# Reading Mutations at a NUDIX Domain Interface

The target is a NUDIX domain-containing protein from Alphaproteobacteria, and the binder is a 79-residue minibinder.

Target sequence: MTTRFGRIVSPALHAYHRAAKLARIGRWPLTIGVRIIVRDADARVLLVRHTYAPGWHFPGGAVDKREAAADAAVRELREEALIEAIAPPRLVGVYLSLTQNKSDHILFFEAGEWRPAAGKARPLEIAETGFFPADALPEGTTGATRRRLAELSGEAAQSAAW
Starting binder, the first baseline: GETDLERVDRVLTELKEDYGARILAGELTAQEAERKLAKIMSYIREGYADNPEILRVAEERGGEVLARIEEAERERAAQ

This is the structural model for those sequences.
Amino acid sequence: MTTRFGRIVSPALHAYHRAAKLARIGRWPLTIGVRIIVRDADARVLLVRHTYAPGWHFPGGAVDKREAAADAAVRELREEALIEAIAPPRLVGVYLSLTQNKSDHILFFEAGEWRPAAGKARPLEIAETGFFPADALPEGTTGATRRRLAELSGEAAQSAAW
Amino acid sequence: GETDLERVDRVLTELKEDYGARILAGELTAQEAERKLAKIMSYIREGYADNPEILRVAEERGGEVLARIEEAERERAAQ
Repeated sequence: MTTRFGRIVSPALHAYHRAAKLARIGRWPLTIGVRIIVRDADARVLLVRHTYAPGWHFPGGAVDKREAAADAAVRELREEALIEAIAPPRLVGVYLSLTQNKSDHILFFEAGEWRPAAGKARPLEIAETGFFPADALPEGTTGATRRRLAELSGEAAQSAAW
Repeated sequence: GETDLERVDRVLTELKEDYGARILAGELTAQEAERKLAKIMSYIREGYADNPEILRVAEERGGEVLARIEEAERERAAQ
């Protein structure tokens, strides 16, 4: 005689969940992220500072399992900077970011036509945003940001590394 | 003041607790938490690209956050 609440969860099910957890702890999966460059009418570049990381970066984020990468870039622009994409962004390149045997692929986009989006609050994860001249970037602008700008200007060949 | 290593350690430790609690409360799905963690780790990797010690700690703590997400998901499903 058993009831739903009196049935003991099998030892095999508990062992399965513990083994699956341990396997995941021992590895960091391959991830896909996006970054996007946005320019204003004066060719200034949109950069963001996050609360959880140092430096000024292109806006972006991770791609959801059921989300196209270009849609992720558009979503992150709206969420991080209150910018609505009017035209689809263009893929500039794909880059690898390797740290400690982890793989992160970053798809770098360039925004097309856009406009400011209505909104009352920025995400708590954003400390600051701004448009900056490419020749007067704020202190702490990351090397990856500077490398991408040098590639876009033709001062450097496109790298495979972010 | 707080060093960069201490900040990374603190932020990821706080995320572990926050995401775990929010998943158990049904305020955050495991999929949403995993996406948020992936974003955070991506920017940490960029910001600390030249600091392998900080990156090593961040990867270790990020793995612990992911494990907590998965544990909280299982615990919620068992409620």

Structures and outcomes alike are computed, not measured: each effect comes from comparing how a structure prediction model rates the interface before and after a change.

## Step 1

Q: Binder Glu46, on helix 2, forms a salt bridge with target Arg35, packs against His57, Thr142, Ala144 and Trp162, and hydrogen-bonds to Thr142, Thr145 and Trp162. Gln31 (helix 2) grazes target Asp64 and Lys65; Arg74 (helix 3) has no steady contact. Identify the impact of Gln31→Glu/Glu46→Phe/Arg74→Met on predicted binding strength.

A: Binding strength is predicted to be essentially unaffected, so the baseline stays. Phe46 now packs on target Thr99, Glu31 touches nothing steadily, and Met74 grazes Arg4. The pose shifts, and binder Leu15 and Asp18 gain contact with target Leu124. These new contacts probably offset the lost polar ones.

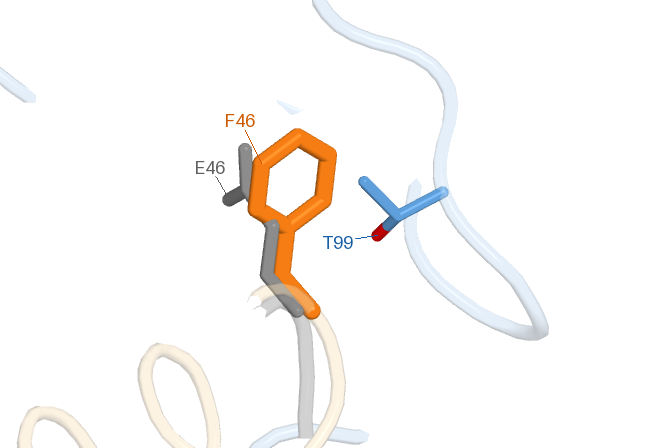
Glu46→Phe beside target Thr99, with the old side chain in gray, the new one in orange and the target in blue; the old binder is laid onto the new pose. Dashes in these pictures mark polar contacts in a single prediction; the text goes by what most predictions agree on, which may be fewer bonds.

## Step 2

Q: Binder Tyr43, on helix 2, packs against target Arg35, His50, His57 and Gly60, and its side chain hydrogen-bonds to the backbone of Phe58 and Gly60. Predict the direction in which Tyr43→Arg shifts affinity for the target.

A: Neither direction; affinity is predicted to stay about the same, and the baseline is kept. Arg43 packs on target His50, Tyr52 and His57, and hydrogen-bonds to His57 and the backbone of Gly60. It also sits near target Arg35, a like charge. The preserved packing and hydrogen bonding plausibly balance that repulsion.

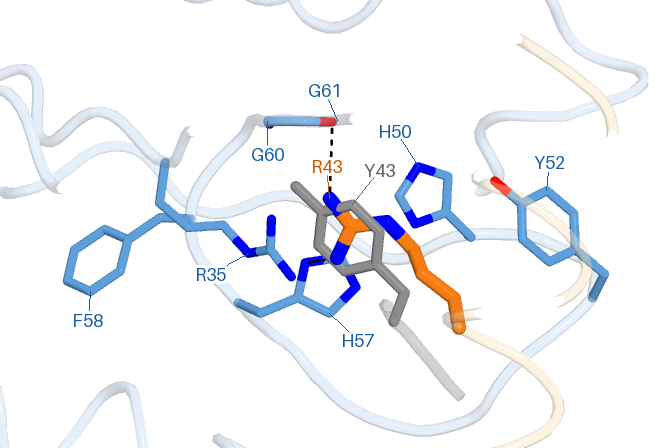
Tyr43→Arg with target residues Arg35, His50, Tyr52, His57, Phe58, Gly60 and Gly61.

## Step 3

Q: Three helix 2 residues change. Binder Lys39 packs on target Gly61 and Glu76 and forms salt bridges with Glu76 and Glu80; Ile40 packs on Tyr52; Ser42 hydrogen-bonds to Arg35 and Asp104. Is predicted complex formation favoured or disfavoured by Lys39→Arg/Ile40→Pro/Ser42→Val?

A: Strongly disfavoured, according to the prediction; the baseline stays. The model no longer places the binder reliably, so there are no new contacts to interpret. Proline inside a helix is a likely culprit, since it disrupts helical hydrogen bonding, but the three mutations are not separated here.

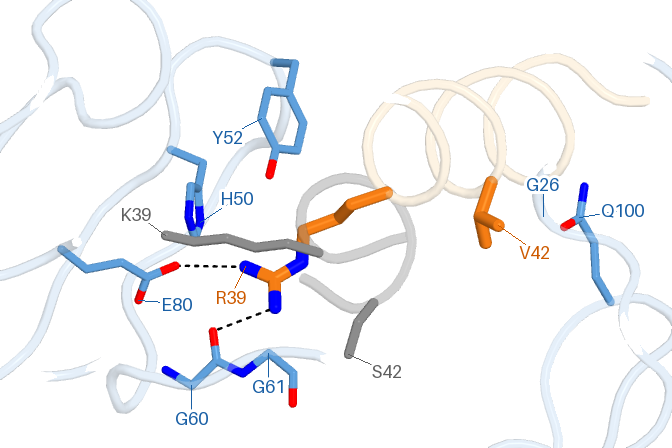
Lys39→Arg and Ser42→Val with target residues Gly26, His50, Tyr52, Gly60, Gly61, Glu80 and Gln100.

## Step 4

Q: The baseline still has Glu46, with its salt bridge to target Arg35 and its contacts with His57, Thr142, Ala144, Thr145 and Trp162. Would Glu46→Gln leave the binder binding the target any differently from the baseline?

A: No, essentially no differently, by prediction; the baseline does not change. Gln46 is neutral, so the salt bridge goes, and the residue packs on target Thr99 instead. The pose shifts again, bringing binder Leu15 against target Leu124 and Glu125. Those gains may compensate for the lost charge pairing.

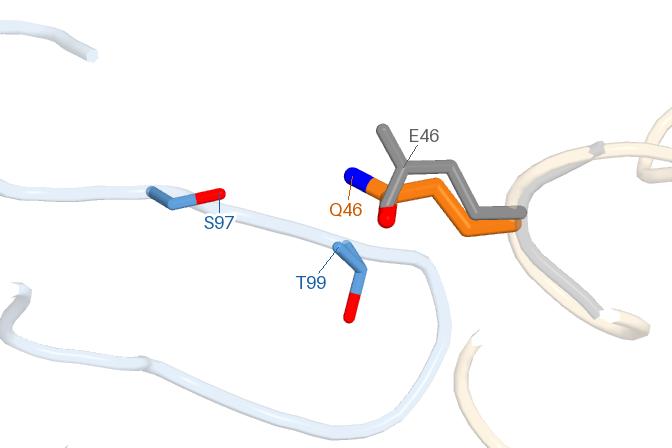
Glu46→Gln with target residues Ser97 and Thr99, the old binder laid onto the new pose.

## Step 5

Q: Tyr43→Arg returns, now with two partners. Binder Tyr43 has the contacts described in step 2, while Ala49 (in a loop) and Gly63 (helix 3) have no steady target contact. Determine whether the Tyr43→Arg/Ala49→Pro/Gly63→Ala variant retains, exceeds, or falls short of the baseline's predicted binding.

A: It exceeds it, by a clear margin, and becomes the new baseline. Arg43 packs on target His50, Tyr52 and His57, again near Arg35, and hydrogen-bonds to the backbone of Gly60. Pro49 and Ala63 still touch nothing. Since Tyr43→Arg alone changed little, the partners may matter, perhaps by making the binder's backbone less flexible; the contacts do not settle it.

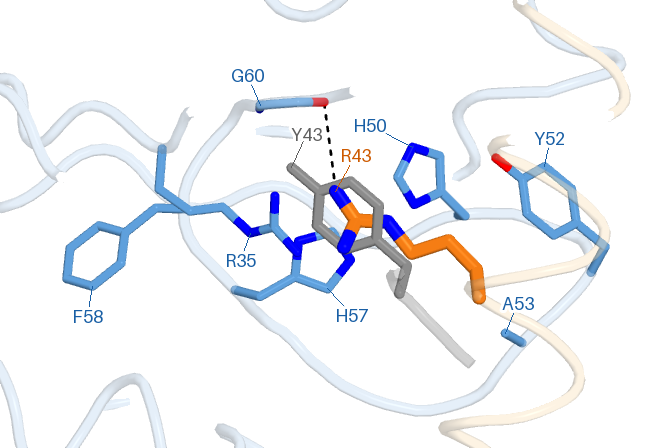
Tyr43→Arg with target residues Arg35, His50, Tyr52, Ala53, His57, Phe58 and Gly60.

## Step 6

Q: In the present baseline, binder Arg7 (helix 1) hydrogen-bonds to the backbone of target Thr51, Glu46 (helix 2) packs on Thr99, and Tyr48 (in a loop) packs on Pro54. Identify the impact of Arg7→Tyr/Glu46→Pro/Tyr48→Gln on predicted binding strength.

A: Binding strength is predicted to decrease greatly, and the baseline is retained. The model finds no dependable placement for this variant, so its contacts cannot be read. Proline within helix 2 may again be disruptive, though losing Arg7 or Tyr48 could contribute too.

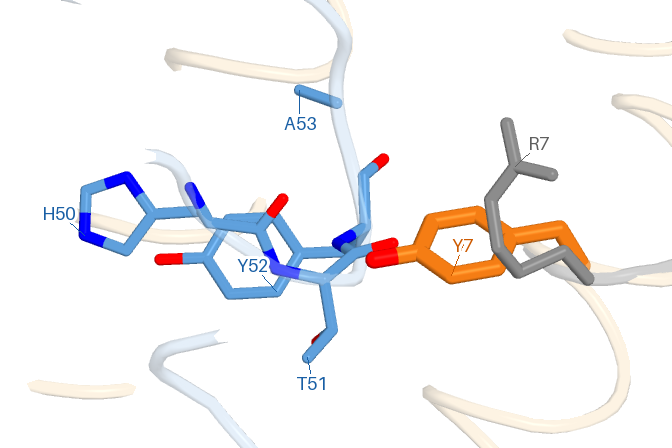
Arg7→Tyr with target residues His50, Thr51, Tyr52 and Ala53, the variant laid onto the earlier design's pose.

## Step 7

Q: Binder Ile40, on helix 2, packs on target Tyr52. Predict the direction in which Ile40→Ala shifts affinity for the target.

A: Upward, and by a large amount, in the prediction; this is the new baseline. Ala40 still packs on target Tyr52, while binder Val11 now reaches Thr51 and Leu15 reaches Tyr52. The smaller side chain probably leaves room for helix 1 to settle against the target.

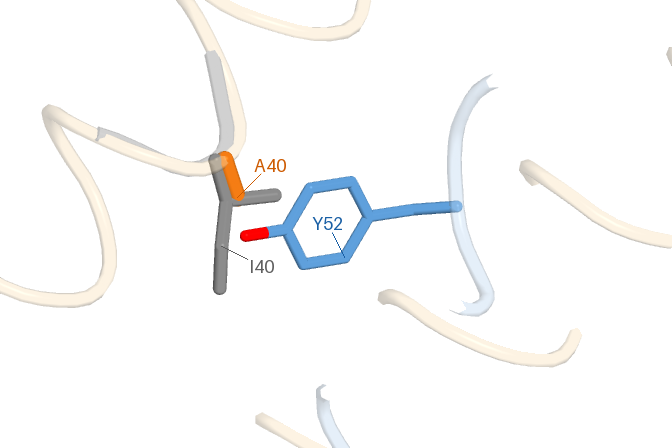
Ile40→Ala with target Tyr52, the old binder laid onto the new pose.

## Step 8

Q: Three basic residues on helix 2 are replaced. Binder Arg35 packs on target Asp64 and Arg75 and forms salt bridges with Asp64, Glu76 and Glu79, despite the like charge of Arg75. Lys39 hydrogen-bonds to the backbone of Gly60 and forms salt bridges with Glu76 and Glu80. Arg45 packs on Gln100. Is predicted complex formation favoured or disfavoured by Arg35→Tyr/Lys39→Tyr/Arg45→Tyr?

A: Heavily disfavoured, the model suggests, so the baseline stands. Tyr35 packs on target Thr31, Gly33, Gly61, Ala62 and Asp104, with a hydrogen bond to Asp104; Tyr39 packs on His50 and hydrogen-bonds to His57; Tyr45 stays on Gln100. Contacts are plentiful, but neutral tyrosines cannot replace the salt bridges to the acidic residues, which is the likely cost.

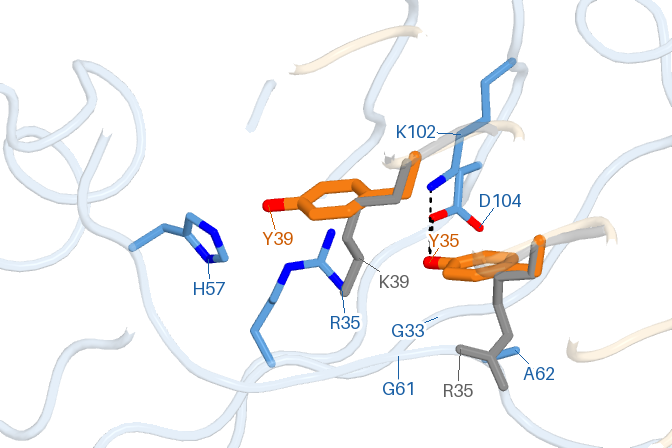
Arg35→Tyr and Lys39→Tyr with target residues Gly33, Arg35, His57, Gly61, Ala62, Lys102 and Asp104, the old binder laid onto the new pose.

## Step 9

Q: Binder Leu15, on helix 1, packs against target Tyr52, Leu124 and Glu125. Would Leu15→Ile leave the binder binding the target any differently from the baseline?

A: No, the predicted binding is essentially the same, and the baseline stays. Ile15 keeps its packing on target Tyr52 and Leu124 but loses Glu125. The two side chains are similar in size and equally greasy, which probably explains the small effect.

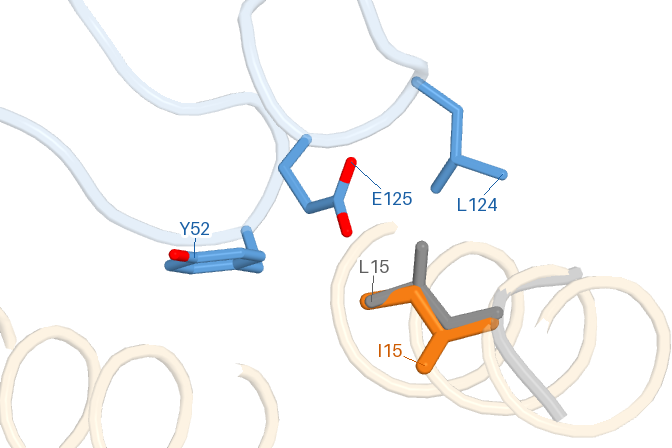
Leu15→Ile with target residues Tyr52, Leu124 and Glu125.

## Step 10

Q: Binder Ala21, on helix 1, has no steady contact with the target. Determine whether the Ala21→Glu variant retains, exceeds, or falls short of the baseline's predicted binding.

A: It roughly retains it, so the baseline is unchanged. Glu21 makes no steady target contact either. A charge placed away from the interface has little to act on, which fits the result.

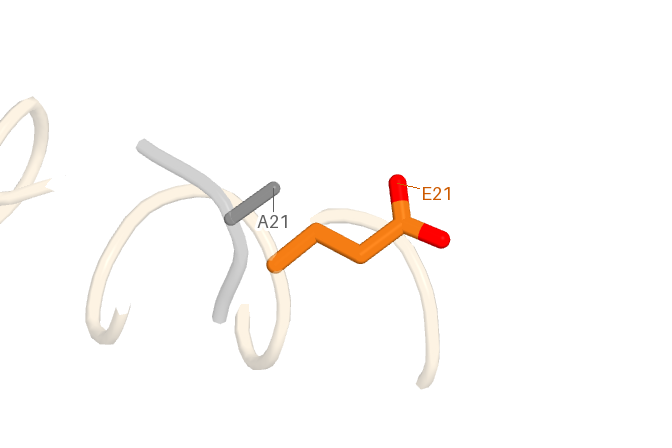
Ala21→Glu, with no target residue close enough to be drawn.

## Step 11

Q: On binder helix 2, Lys36 forms a salt bridge with target Glu79, and Glu46 now merely grazes Thr99 and Gln100. Ala63, on helix 3, touches nothing steadily. Identify the impact of Lys36→Ile/Glu46→Lys/Ala63→Met on predicted binding strength.

A: Binding strength is predicted to fall sharply; the baseline is kept. Ile36 packs on target Glu125 but cannot pair with Glu79. Lys46 lies near Arg35 and Lys102, both like charges, and Met63 packs on Ala19 and Leu22. Lost charge pairing and added repulsion are both plausible causes, and this trial cannot divide the blame.

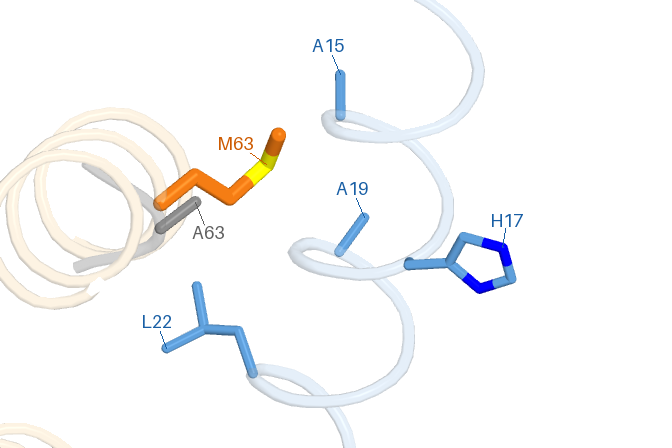
Ala63→Met with target residues Ala15, His17, Ala19 and Leu22.

## Step 12

Q: Binder Tyr19, on helix 1, packs on and hydrogen-bonds to target Glu125. Lys39 (helix 2) has its salt bridges to Glu76 and Glu80 and its hydrogen bond to the backbone of Gly60. Gly47 (helix 2) grazes Pro54. Predict the direction in which Tyr19→Arg/Lys39→Val/Gly47→Pro shifts affinity for the target.

A: Downward, with a large predicted drop; the baseline remains. Arg19 gains a salt bridge with target Glu125 and Pro47 packs on Pro54, but Val39 packs only on Gly61 and Ala62. Valine has no charge to offer Glu76 and Glu80, a likely part of the loss, though the mutations came together.

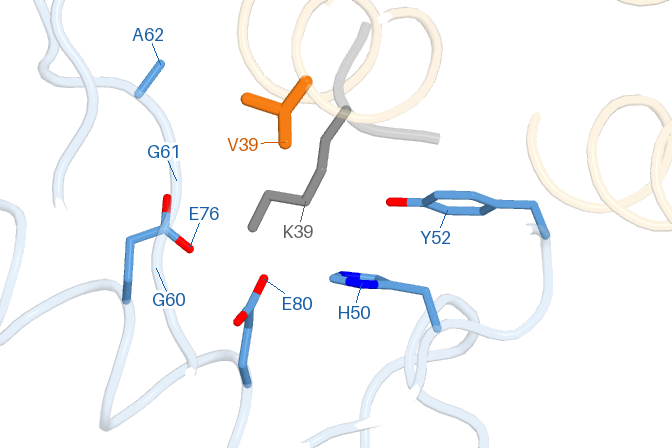
Lys39→Val with target residues His50, Tyr52, Gly60, Gly61, Ala62, Glu76 and Glu80.

## Step 13

Q: Binder Tyr19 and Lys39 keep the contacts given in step 12, and Arg61, on helix 3, has no steady target contact. Is predicted complex formation favoured or disfavoured by Tyr19→Phe/Lys39→Gln/Arg61→Tyr?

A: Disfavoured, and strongly so, in the model's estimate; the baseline holds. Gln39 keeps the hydrogen bond to the backbone of target Gly60 but not the salt bridges. Phe19, lacking the hydroxyl, only grazes Glu125, and Tyr61 packs on Arg4. The lost polar and charged contacts plausibly matter, but no single mutation can be singled out.

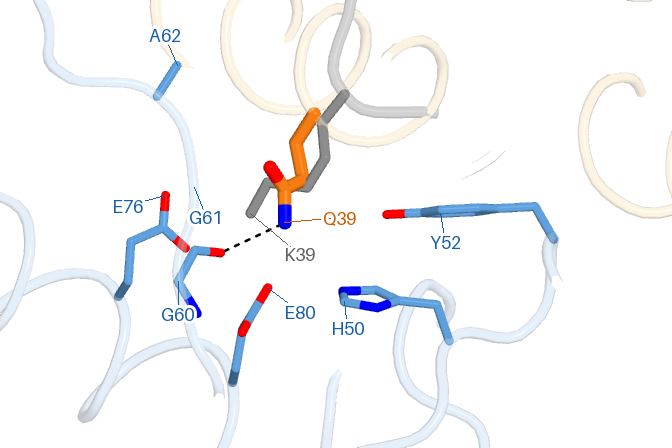
Lys39→Gln with target residues His50, Tyr52, Gly60, Gly61, Ala62, Glu76 and Glu80.

## Step 14

Q: Binder Glu14, on helix 1, grazes target Leu124. On helix 2, Glu34 has no steady contact and Glu46 grazes Thr99 and Gln100. Would Glu14→Leu/Glu34→Lys/Glu46→Met leave the binder binding the target any differently from the baseline?

A: Yes, more strongly, by a clear predicted margin, and this variant becomes the baseline. Yet Leu14 still only grazes target Leu124, and neither Lys34 nor Met46 makes steady contact. The contacts do not explain the gain. One tentative thought is that a less negative binder better suits the acidic residues it faces.

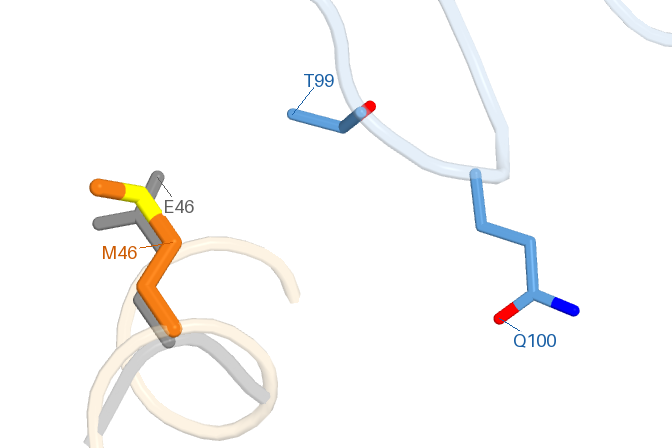
Glu46→Met with target residues Thr99 and Gln100.

## Step 15

Q: On binder helix 2, Arg35 holds its salt bridges to target Asp64, Glu76 and Glu79, Ala40 packs on Tyr52, and Ser42 grazes Lys102. Determine whether the Arg35→Leu/Ala40→Lys/Ser42→Glu variant retains, exceeds, or falls short of the baseline's predicted binding.

A: It falls far short of it, so the baseline stays. Leu35 only grazes its neighbours, including target Asp64. Lys40 gains a salt bridge with Glu125, while Glu42 hydrogen-bonds to Ser97 but sits near the like-charged Asp104. Binder Val11 and Leu15 also lose their packing on Thr51 and Tyr52. Losing Arg35's charge probably hurts, but its share is not isolated here.

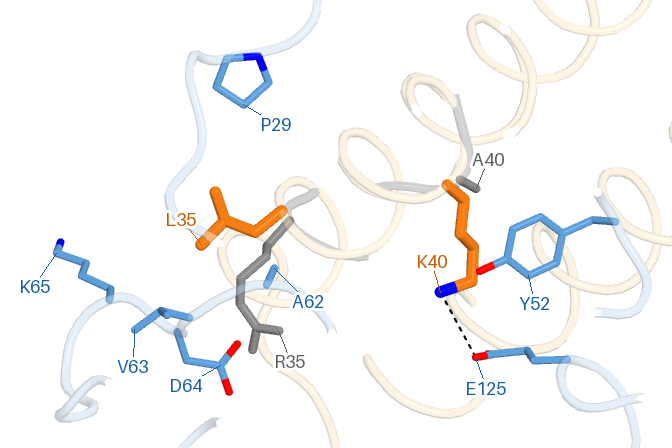
Arg35→Leu and Ala40→Lys with target residues Pro29, Tyr52, Ala62, Val63, Asp64, Lys65 and Glu125, the old binder laid onto the new pose.

## Step 16

Q: Binder Ala40, on helix 2, packs on target Tyr52. Identify the impact of Ala40→Leu on predicted binding strength.

A: Binding strength is predicted to decrease by a large amount; the baseline is unchanged. Leu40 still packs on target Tyr52, and Arg43 gains a hydrogen bond to His50, but binder Leu15 loses its place on Tyr52. The bulkier side chain probably crowds this spot, in keeping with step 7.

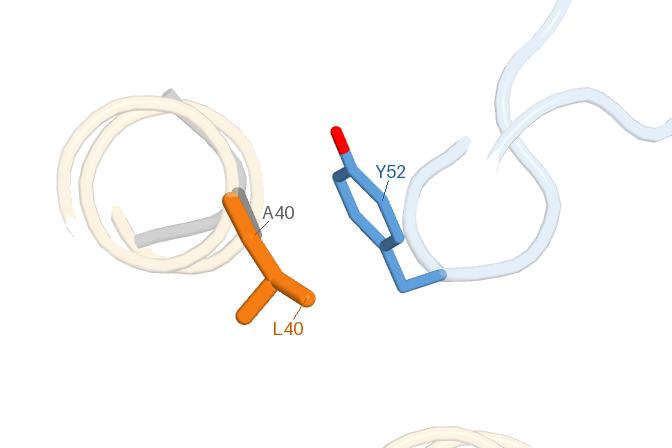
Ala40→Leu with target Tyr52.

## Step 17

Q: Binder Arg35, on helix 2, still forms salt bridges with target Asp64, Glu76 and Glu79. Predict the direction in which Arg35→Val, made alone, shifts affinity for the target.

A: Downward; affinity is predicted to drop plainly, and the baseline stays. Val35 only grazes target Asp64, while binder Met46 picks up packing on Thr99. A short, uncharged side chain cannot replace the salt bridges, the likeliest reason for the loss.

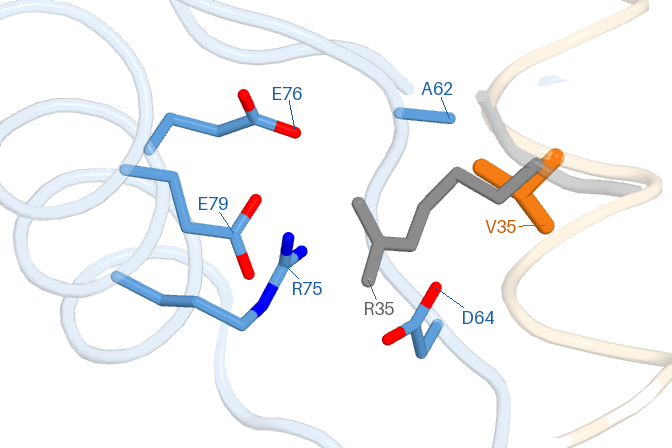
Arg35→Val with target residues Ala62, Asp64, Arg75, Glu76 and Glu79.

## The best design

The best design is the baseline set in step 14. It carries Glu14→Leu, Glu34→Lys, Ile40→Ala, Tyr43→Arg, Glu46→Met, Ala49→Pro and Gly63→Ala, and is predicted to bind far more strongly than the start.

Final binder: GETDLERVDRVLTLLKEDYGARILAGELTAQEAKRKLAKAMSRIRMGYPDNPEILRVAEERGAEVLARIEEAERERAAQ

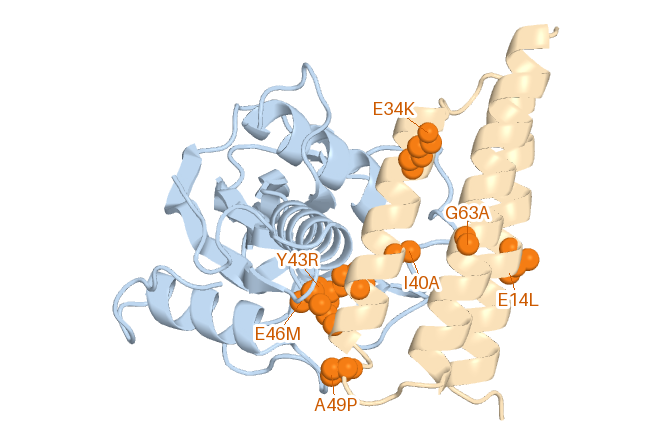
The whole final complex, with the target in pale blue, the binder in pale orange and the side chains that differ from the start as orange spheres.

## What this target wants from a binder

The predictions favor a basic helix 2 facing the target's acidic residues. Position 35 has the clearest case: arginine pairs with target Asp64, Glu76 and Glu79, and valine alone weakens the prediction. Lysine at 39, facing Glu76 and Glu80, and at 36, facing Glu79, looks valuable too, but every replacement there was tested in company.

Position 40 favors a small side chain. Alanine beats isoleucine and leucine in single changes, apparently by letting helix 1 approach target Tyr52. On that helix, position 15 wants a medium-sized greasy residue, leucine or isoleucine, against Tyr52 and Leu124. Tyrosine at 19 contacts Glu125, though its worth was never isolated.

Position 43 accepts tyrosine or arginine about equally when changed alone. Position 46 tolerates several side chains, and its original salt bridge proved dispensable in the prediction.

What the predictions disfavor is bulk at 40 and the loss of positive charge at 35. Proline within helix 2 is also suspect, as it appeared only in variants that fell far behind, always with other mutations; in the loop at 49 it was part of an improved design.